# Strand pairing and helix packing on a YbhB/YbcL family protein

A methionine on a strand of the target, a YbhB/YbcL family Raf kinase inhibitor-like protein, lay at the heart of the binding site. A 64-residue minibinder paired its second strand with the backbone there, while two helices and two further strands met the surrounding surface. All structures and binding outcomes described here were computed, and none was measured.

Target sequence: MEITSPAFKHEHPIPKKYTCEGEDLSPPLVFQDVPSNAKSLTLIMEDPDAPRGVFDHWIVWNLPPHLMTLAEGAQVPMEGKNSFHVDKYRGPCPPPGSPHRYVIQVYALDIQLNLPTGSSKKRVLEAMEGHILAKAVLIGKYQR

Starting binder: MKKVKVKQPDSEEKRKEFLKKIRELLKKGKLLEFMKKNGADMVASKVDDKGNEYAYLLAVKKDD

This is the structural model for those sequences.
Amino acid sequence: MEITSPAFKHEHPIPKKYTCEGEDLSPPLVFQDVPSNAKSLTLIMEDPDAPRGVFDHWIVWNLPPHLMTLAEGAQVPMEGKNSFHVDKYRGPCPPPGSPHRYVIQVYALDIQLNLPTGSSKKRVLEAMEGHILAKAVLIGKYQR
Amino acid sequence: MKKVKVKQPDSEEKRKEFLKKIRELLKKGKLLEFMKKNGADMVASKVDDKGNEYAYLLAVKKDD
Repeated sequence: MEITSPAFKHEHPIPKKYTCEGEDLSPPLVFQDVPSNAKSLTLIMEDPDAPRGVFDHWIVWNLPPHLMTLAEGAQVPMEGKNSFHVDKYRGPCPPPGSPHRYVIQVYALDIQLNLPTGSSKKRVLEAMEGHILAKAVLIGKYQR
Repeated sequence: MKKVKVKQPDSEEKRKEFLKKIRELLKKGKLLEFMKKNGADMVASKVDDKGNEYAYLLAVKKDD
């Protein structure tokens, strides 16, 4: 299973369009080789380099299992509460200095999750436990 | 609370042609423009009971 973006390459800069310095849109994403028995995808975008520990930017679940492409700025079925305390994508917005890594993790699950909108990352991770078929990672970088 | 609209051709022949079109658009870097023109948030595939793969568009209604 693989995740890529037409907007940036793995471990390369995320364009301003997808950040707090631009339109703050979620980036476009392309998915390949999802397990045939998957029932849903979960996507979590994190900044592990944030000064106060891992900072959550986007939490999504119950995406179609054989998703091919997610459009930039897409509306998605289910979104959780991020570290900005909102239930949507918020783009990279690191303090001025060294580049931060923005780690997009995608999990193929053998179930759909039964969680309400605004659920925490902790609740999403707990609900996925024992149901993960595959994981893929895409890393973008951003500095101000 | 979010409603999902599914858009796909209504015949097996048209569905096979649509999948081919989607793959060509992806290779040419034109799929995102096509999705935007059609109001789609997602493109996904599915395999039917006969083993035939087809693509479909999804649009998610915004609640707020």

Each step made substitutions in the baseline, the best binder up to that point. Substituted residues always belong to the binder, and the partners they touched to the target.

## The pairing strand and its flanks

Step 1 was L26V+V60T. In helix 1, L26 had rested on target V30; in strand 3, V60 had touched Q75 and V76. Binding-wise, the variant was predicted to be impaired. V26 had no steady partner, and T60 hydrogen-bonded to the Q75 backbone but left V76. Lost nonpolar packing at either site may explain this.

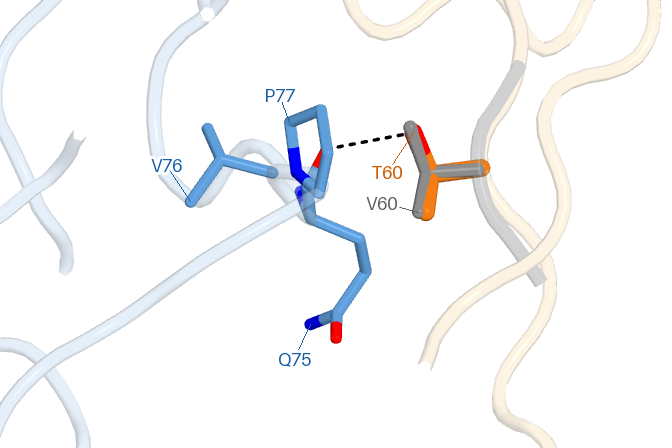
V60T beside target Q75, V76 and P77, with the old side chain gray, the new one orange and target residues blue. Only one of the repeated predictions is pictured each time, with dashes for its possible hydrogen bonds; the text follows the consensus of the predictions, so the two can differ.

Step 2, M35F+D41N, changed M35 in helix 2, which lay against target T69 and A71, and D41 in strand 2, which paired with the A71 backbone, touched A74 and Q75, and hydrogen-bonded to the Q75 backbone. The variant was modelled as binding far more loosely. It could not be placed reliably, so contacts offered no explanation.

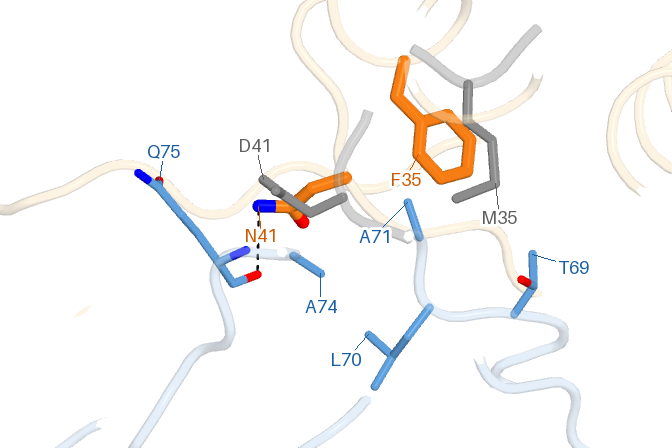
M35F+D41N near target T69, A71, A74 and Q75.

Step 3, D41N+S45R, altered both ends of the pairing: D41 at target A71, and S45, whose backbone bonded to that of H66. This made predicted binding much weaker. N41 kept its hydrogen bonds but stopped packing against Q75, R45 leaned on H66 and M68, and binder A44 left target P64. Either substitution could have been responsible.

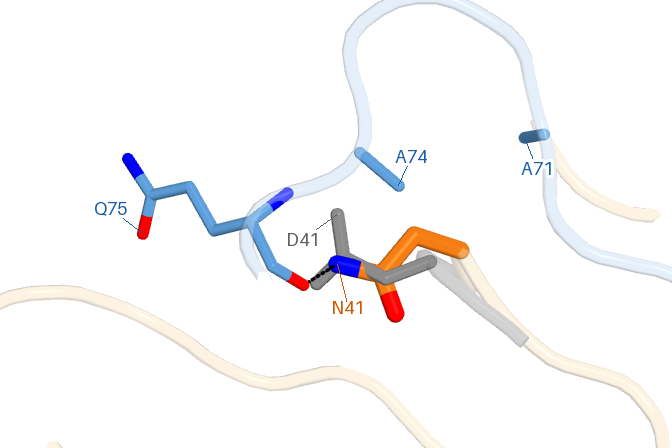
D41N beside target A71, A74 and Q75.

Step 4, M35A+S45P, replaced the methionine over target T69 and A71 and the serine paired with H66. Computed recognition of the target was far poorer, and no dependable arrangement emerged. Proline lacks a backbone NH and may have disrupted the strand, although shortening M35 could also have mattered.

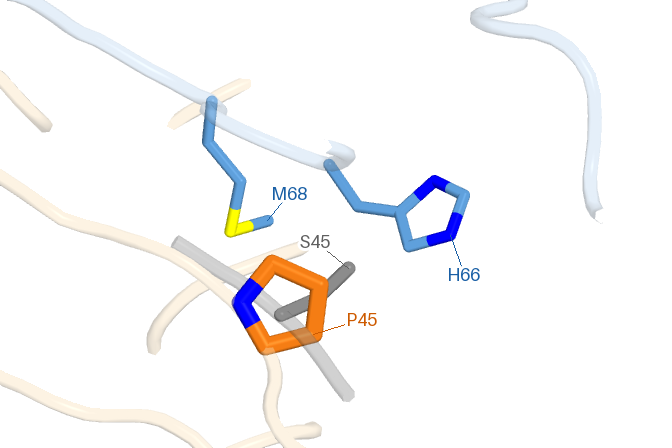
S45P beside target H66 and M68.

Step 5, L58W, enlarged a strand 3 leucine that touched target P64. Predicted binding was greatly impaired. W58 still met P64, but the salt bridge from binder K2 to target E79 disappeared, suggesting that the bulky ring disturbed how the sheet sat.

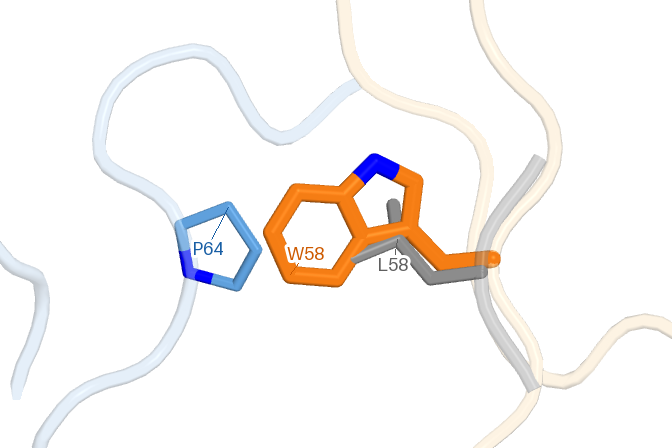
L58W beside target P64.

Step 6, D41N+M42W, changed the aspartate at target A71 and the methionine nestled among P64, L67, L70 and P77. The variant was expected to bind more loosely. W42 kept those partners and bonded to the Q75 backbone, while N41 lost Q75 and binder K2 lost its salt bridge. The larger ring may have forced adjustments, but its effect was not isolated.

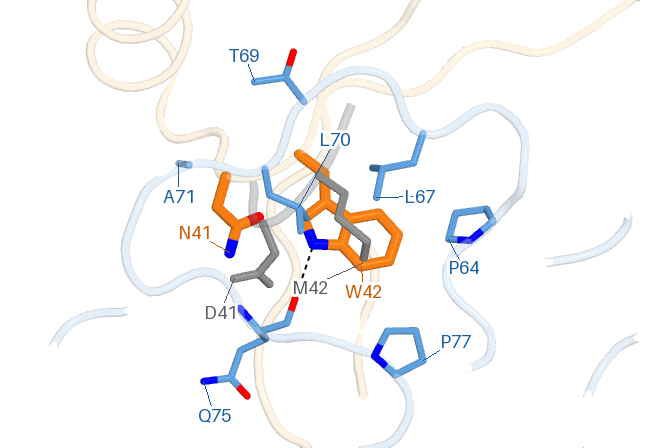
D41N+M42W among target P64, L67, L70, A71, Q75 and P77.

Step 7, D41H, changed only the aspartate facing target A71, A74 and Q75. It made modelled binding much weaker. H41 retained the same contacts, yet in strand 3, L58 left target P64, V60 left V76 and K62 left Q75. Aspartate's small size or negative charge probably suited this spot.

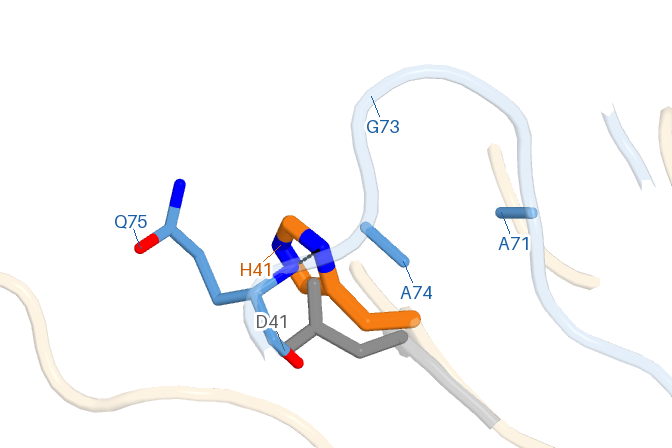
D41H beside target A71, G73, A74 and Q75.

Step 8, S45L, replaced the serine paired with target H66. Predicted recognition was essentially intact, and the baseline stayed as it was. L45 kept the backbone bond and added packing on M68, apparently to little benefit.

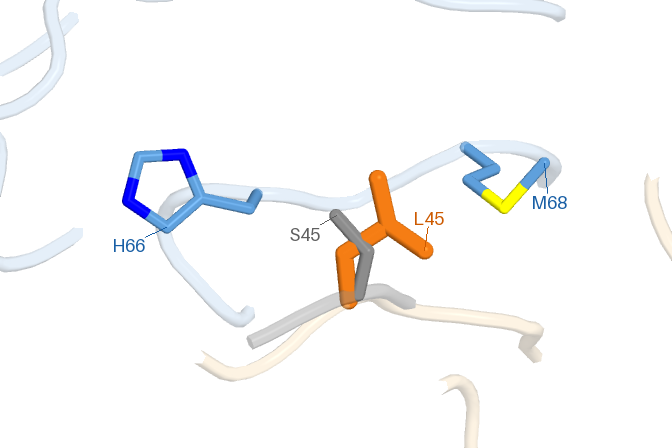
S45L beside target H66 and M68.

Step 9, S45T+K62E, changed that same serine and a strand 3 lysine resting on target Q75. Binding-wise, the variant was improved in the prediction and became the baseline. T45 held H66 and reached M68, whereas E62 only grazed Q75. Threonine's branched side chain favors strands and may have steadied the pairing, though the charge reversal could also have contributed.

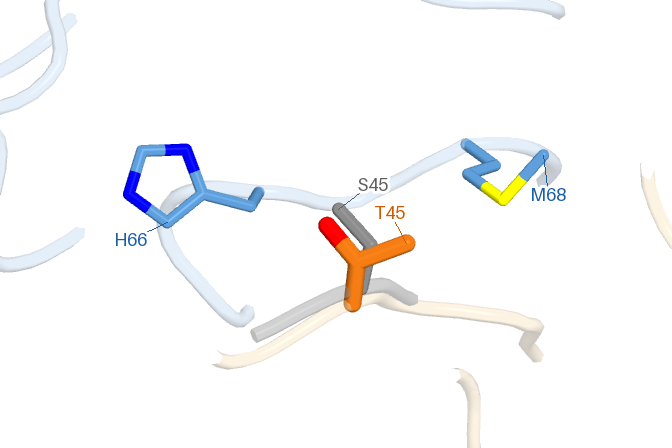
S45T beside target H66 and M68.

Step 10, D41V+A44W, replaced the aspartate at target A71, A74 and Q75 and a strand 2 alanine against P64. The variant was computed to bind far more loosely, with no trustworthy placement. Crowding by tryptophan and loss of the polar aspartate were both plausible causes.

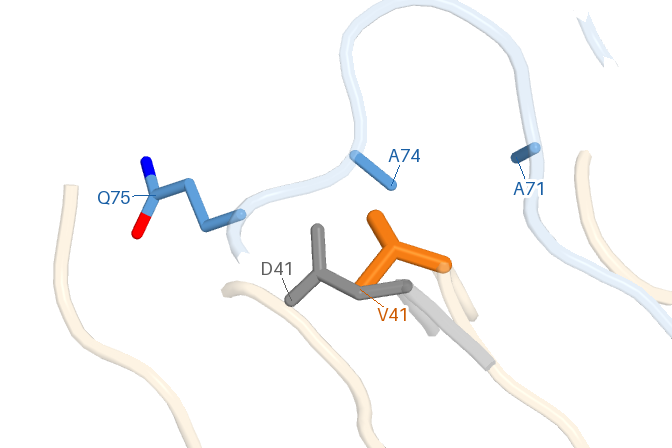
D41V beside target A71, A74 and Q75.

## The helices around target V30 and T69

Step 11, L32M+A40L, changed a helix 2 leucine lying on target P6 and P28 and a loop alanine that skimmed A71. It made predicted binding much weaker. M32 kept both prolines and also touched T69, while L40 still hardly met A71, so the contacts did not explain the loss.

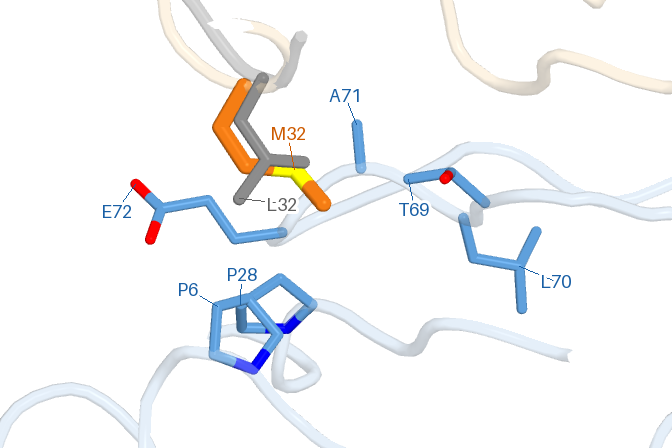
L32M near target P6, P28 and T69.

Step 12, L26Y, replaced the leucine on target V30. Modelled recognition was about the same, and the substitution was not adopted at this step. Y26 stayed on V30 and hydrogen-bonded to Q32; such a bond may gain little when it merely replaces bonds to water.

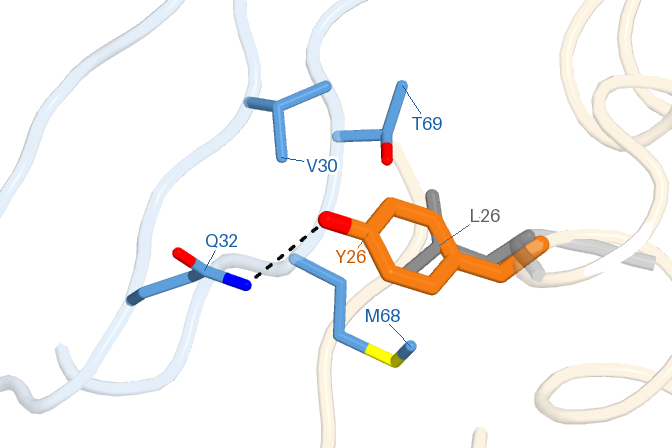
L26Y near target V30, Q32, M68 and T69.

Step 13, L26Y+M35Q, changed the leucine on target V30 together with the methionine on T69 and A71. Predicted binding was improved, and both substitutions entered the baseline. Y26 now covered V30 and M68 and bonded to the F31 backbone, Q35 hydrogen-bonded to T69, and binder L31 gained M68. Since tyrosine alone had been neutral, the benefit probably came from glutamine or from the combination.

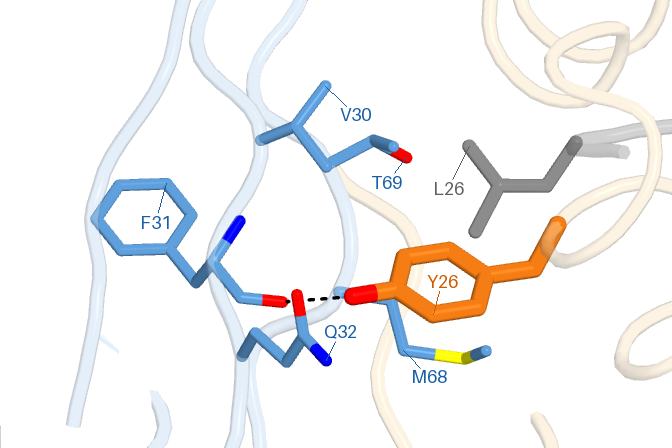
L26Y near target V30, F31, Q32, M68 and T69.

Step 14, Y26Q+V43S, replaced the tyrosine on target V30, F31 and M68 and the strand 2 valine paired with M68 and T69. The variant was predicted to bind far more loosely. The binder shifted, both new residues made only glancing contacts, and K2 lost its hold on the target. Removing the ring, weakening the strand, or both could have unseated it.

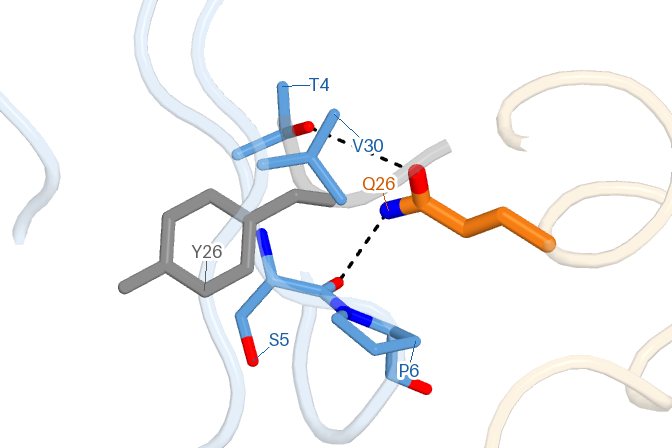
Y26Q near target T4, S5, P6 and V30, with the old binder laid onto the new pose.

Step 15, L32V+E62N, changed the leucine then on target P6, P28 and T69 and the glutamate brushing Q75. It made computed binding weaker. V32 kept its partners and N62 bonded to Q75, while binder K36 formed a salt bridge with target E72 but approached the like-charged K17. That repulsion, or valine's shorter reach, may have outweighed the new bonds.

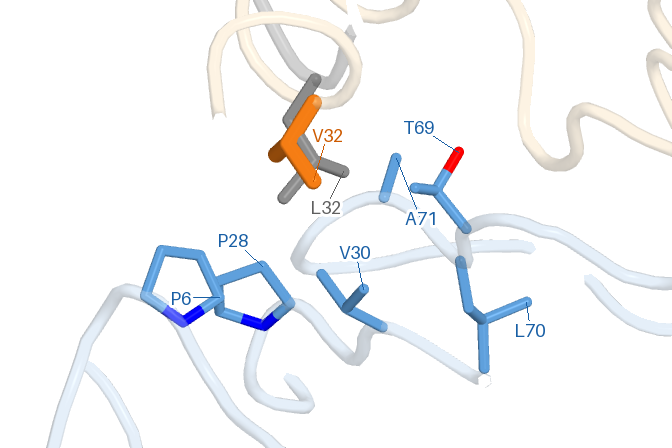
L32V near target P6, P28 and T69.

## An outlying loop and the two sides of the interface

Step 16, Q8T, changed a loop glutamine with no lasting target contact. Predicted recognition was better, and T8 joined the baseline. It had no steady partner either, and binder L58 came away from target P64, so the contacts left the gain unexplained.

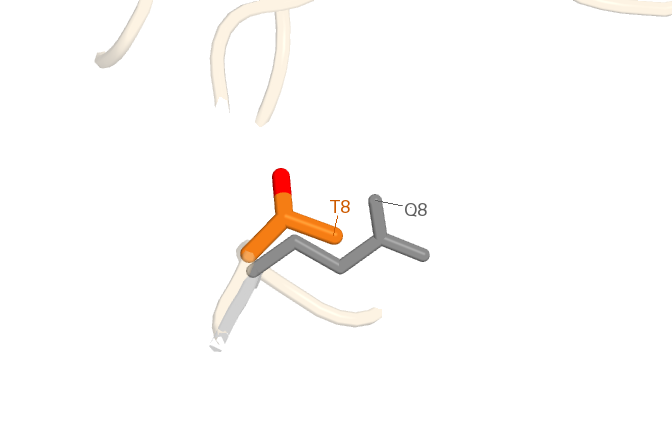
Q8T, with no target residue close enough to be drawn.

Step 17, L31H+D41N, replaced a helix 2 leucine on target M68 and T69 and the aspartate at A71, A74 and Q75. Binding-wise, the modelled variant was severely impaired and could not be positioned with confidence. Polar histidine may fit poorly against methionine, but every earlier variant containing D41N had also lost ground.

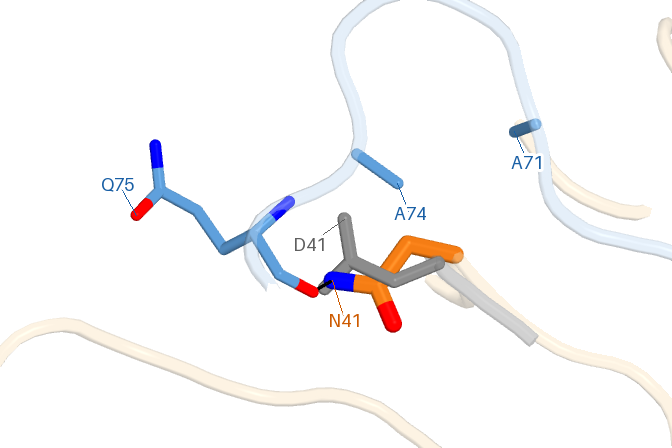
D41N beside target A71, A74 and Q75.

Step 18, Y26Q+V60K, changed the tyrosine spanning target V30, F31, M68 and T69 and the valine on Q75, V76 and P77. The variant was expected to bind far more loosely. Q26 retained only M68 and K60 only Q75, and binder K2 lost its bonds to V76 and E79. Reduced nonpolar packing on both flanks was a likely cause.

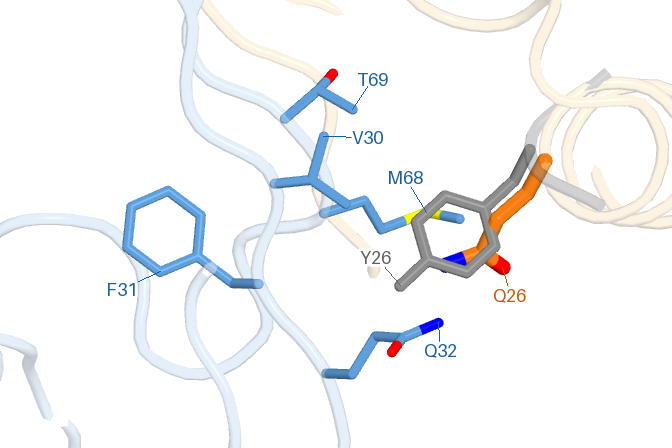
Y26Q near target V30, F31, M68 and T69.

Step 19, Q35Y+V60Y, replaced the glutamine bonded to target T69 and the valine on Q75, V76 and P77. It made predicted binding much weaker. Y35 packed against and bonded to T69 and A71, and Y60 kept valine's partners, but binder M42 lost target P77. The large rings may have gained local contacts at the expense of the overall fit.

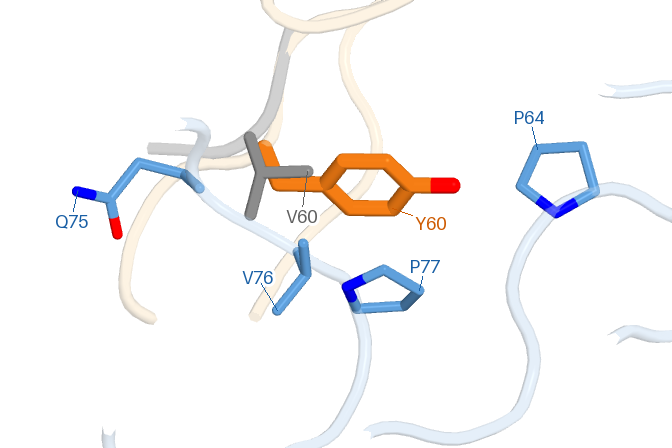
V60Y near target P64, Q75, V76 and P77.

## The whole interface

The best design came from step 16 and carried Q8T+L26Y+M35Q+S45T+K62E. It was predicted to bind far better than the starting binder, with a confidently modelled interface.

Final binder: MKKVKVKTPDSEEKRKEFLKKIRELYKKGKLLEFQKKNGADMVATKVDDKGNEYAYLLAVKEDD

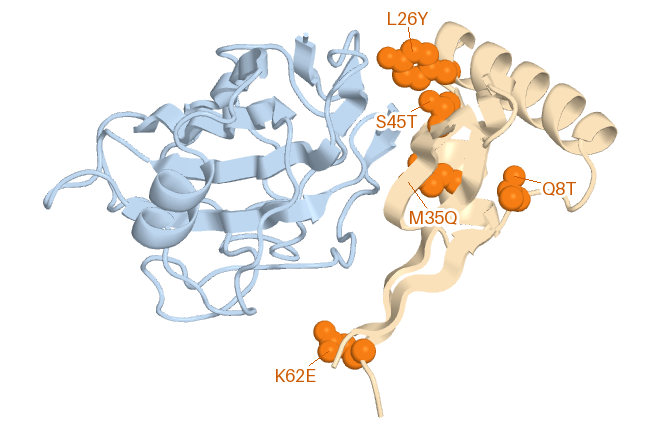
The final complex, with the target pale blue, the binder pale orange and side chains that differ from the start as orange spheres.

The predictions favor a binder strand whose positions 41, 43 and 45 pair with the backbone of target A71, T69, M68 and H66. Along it they favor aspartate at 41, methionine at 42 among the target's nonpolar side chains, valine at 43, a small alanine at 44 and threonine at 45, where leucine was also tolerated.

On the helical side, they favor leucines at binder 31 and 32, with Y26 over target V30 and M68 accompanied by Q35 bonding to T69. Opposite, they favor compact, nonpolar V60 against target Q75 to P77, and binder K2 bridging to E79. They disfavor replacing D41 or putting tryptophan at 58. Variants with large rings at 35, 42, 44 or 60, proline or arginine at 45, or glutamine at 26 also fared poorly in the predictions, although each of those substitutions was tried only alongside another.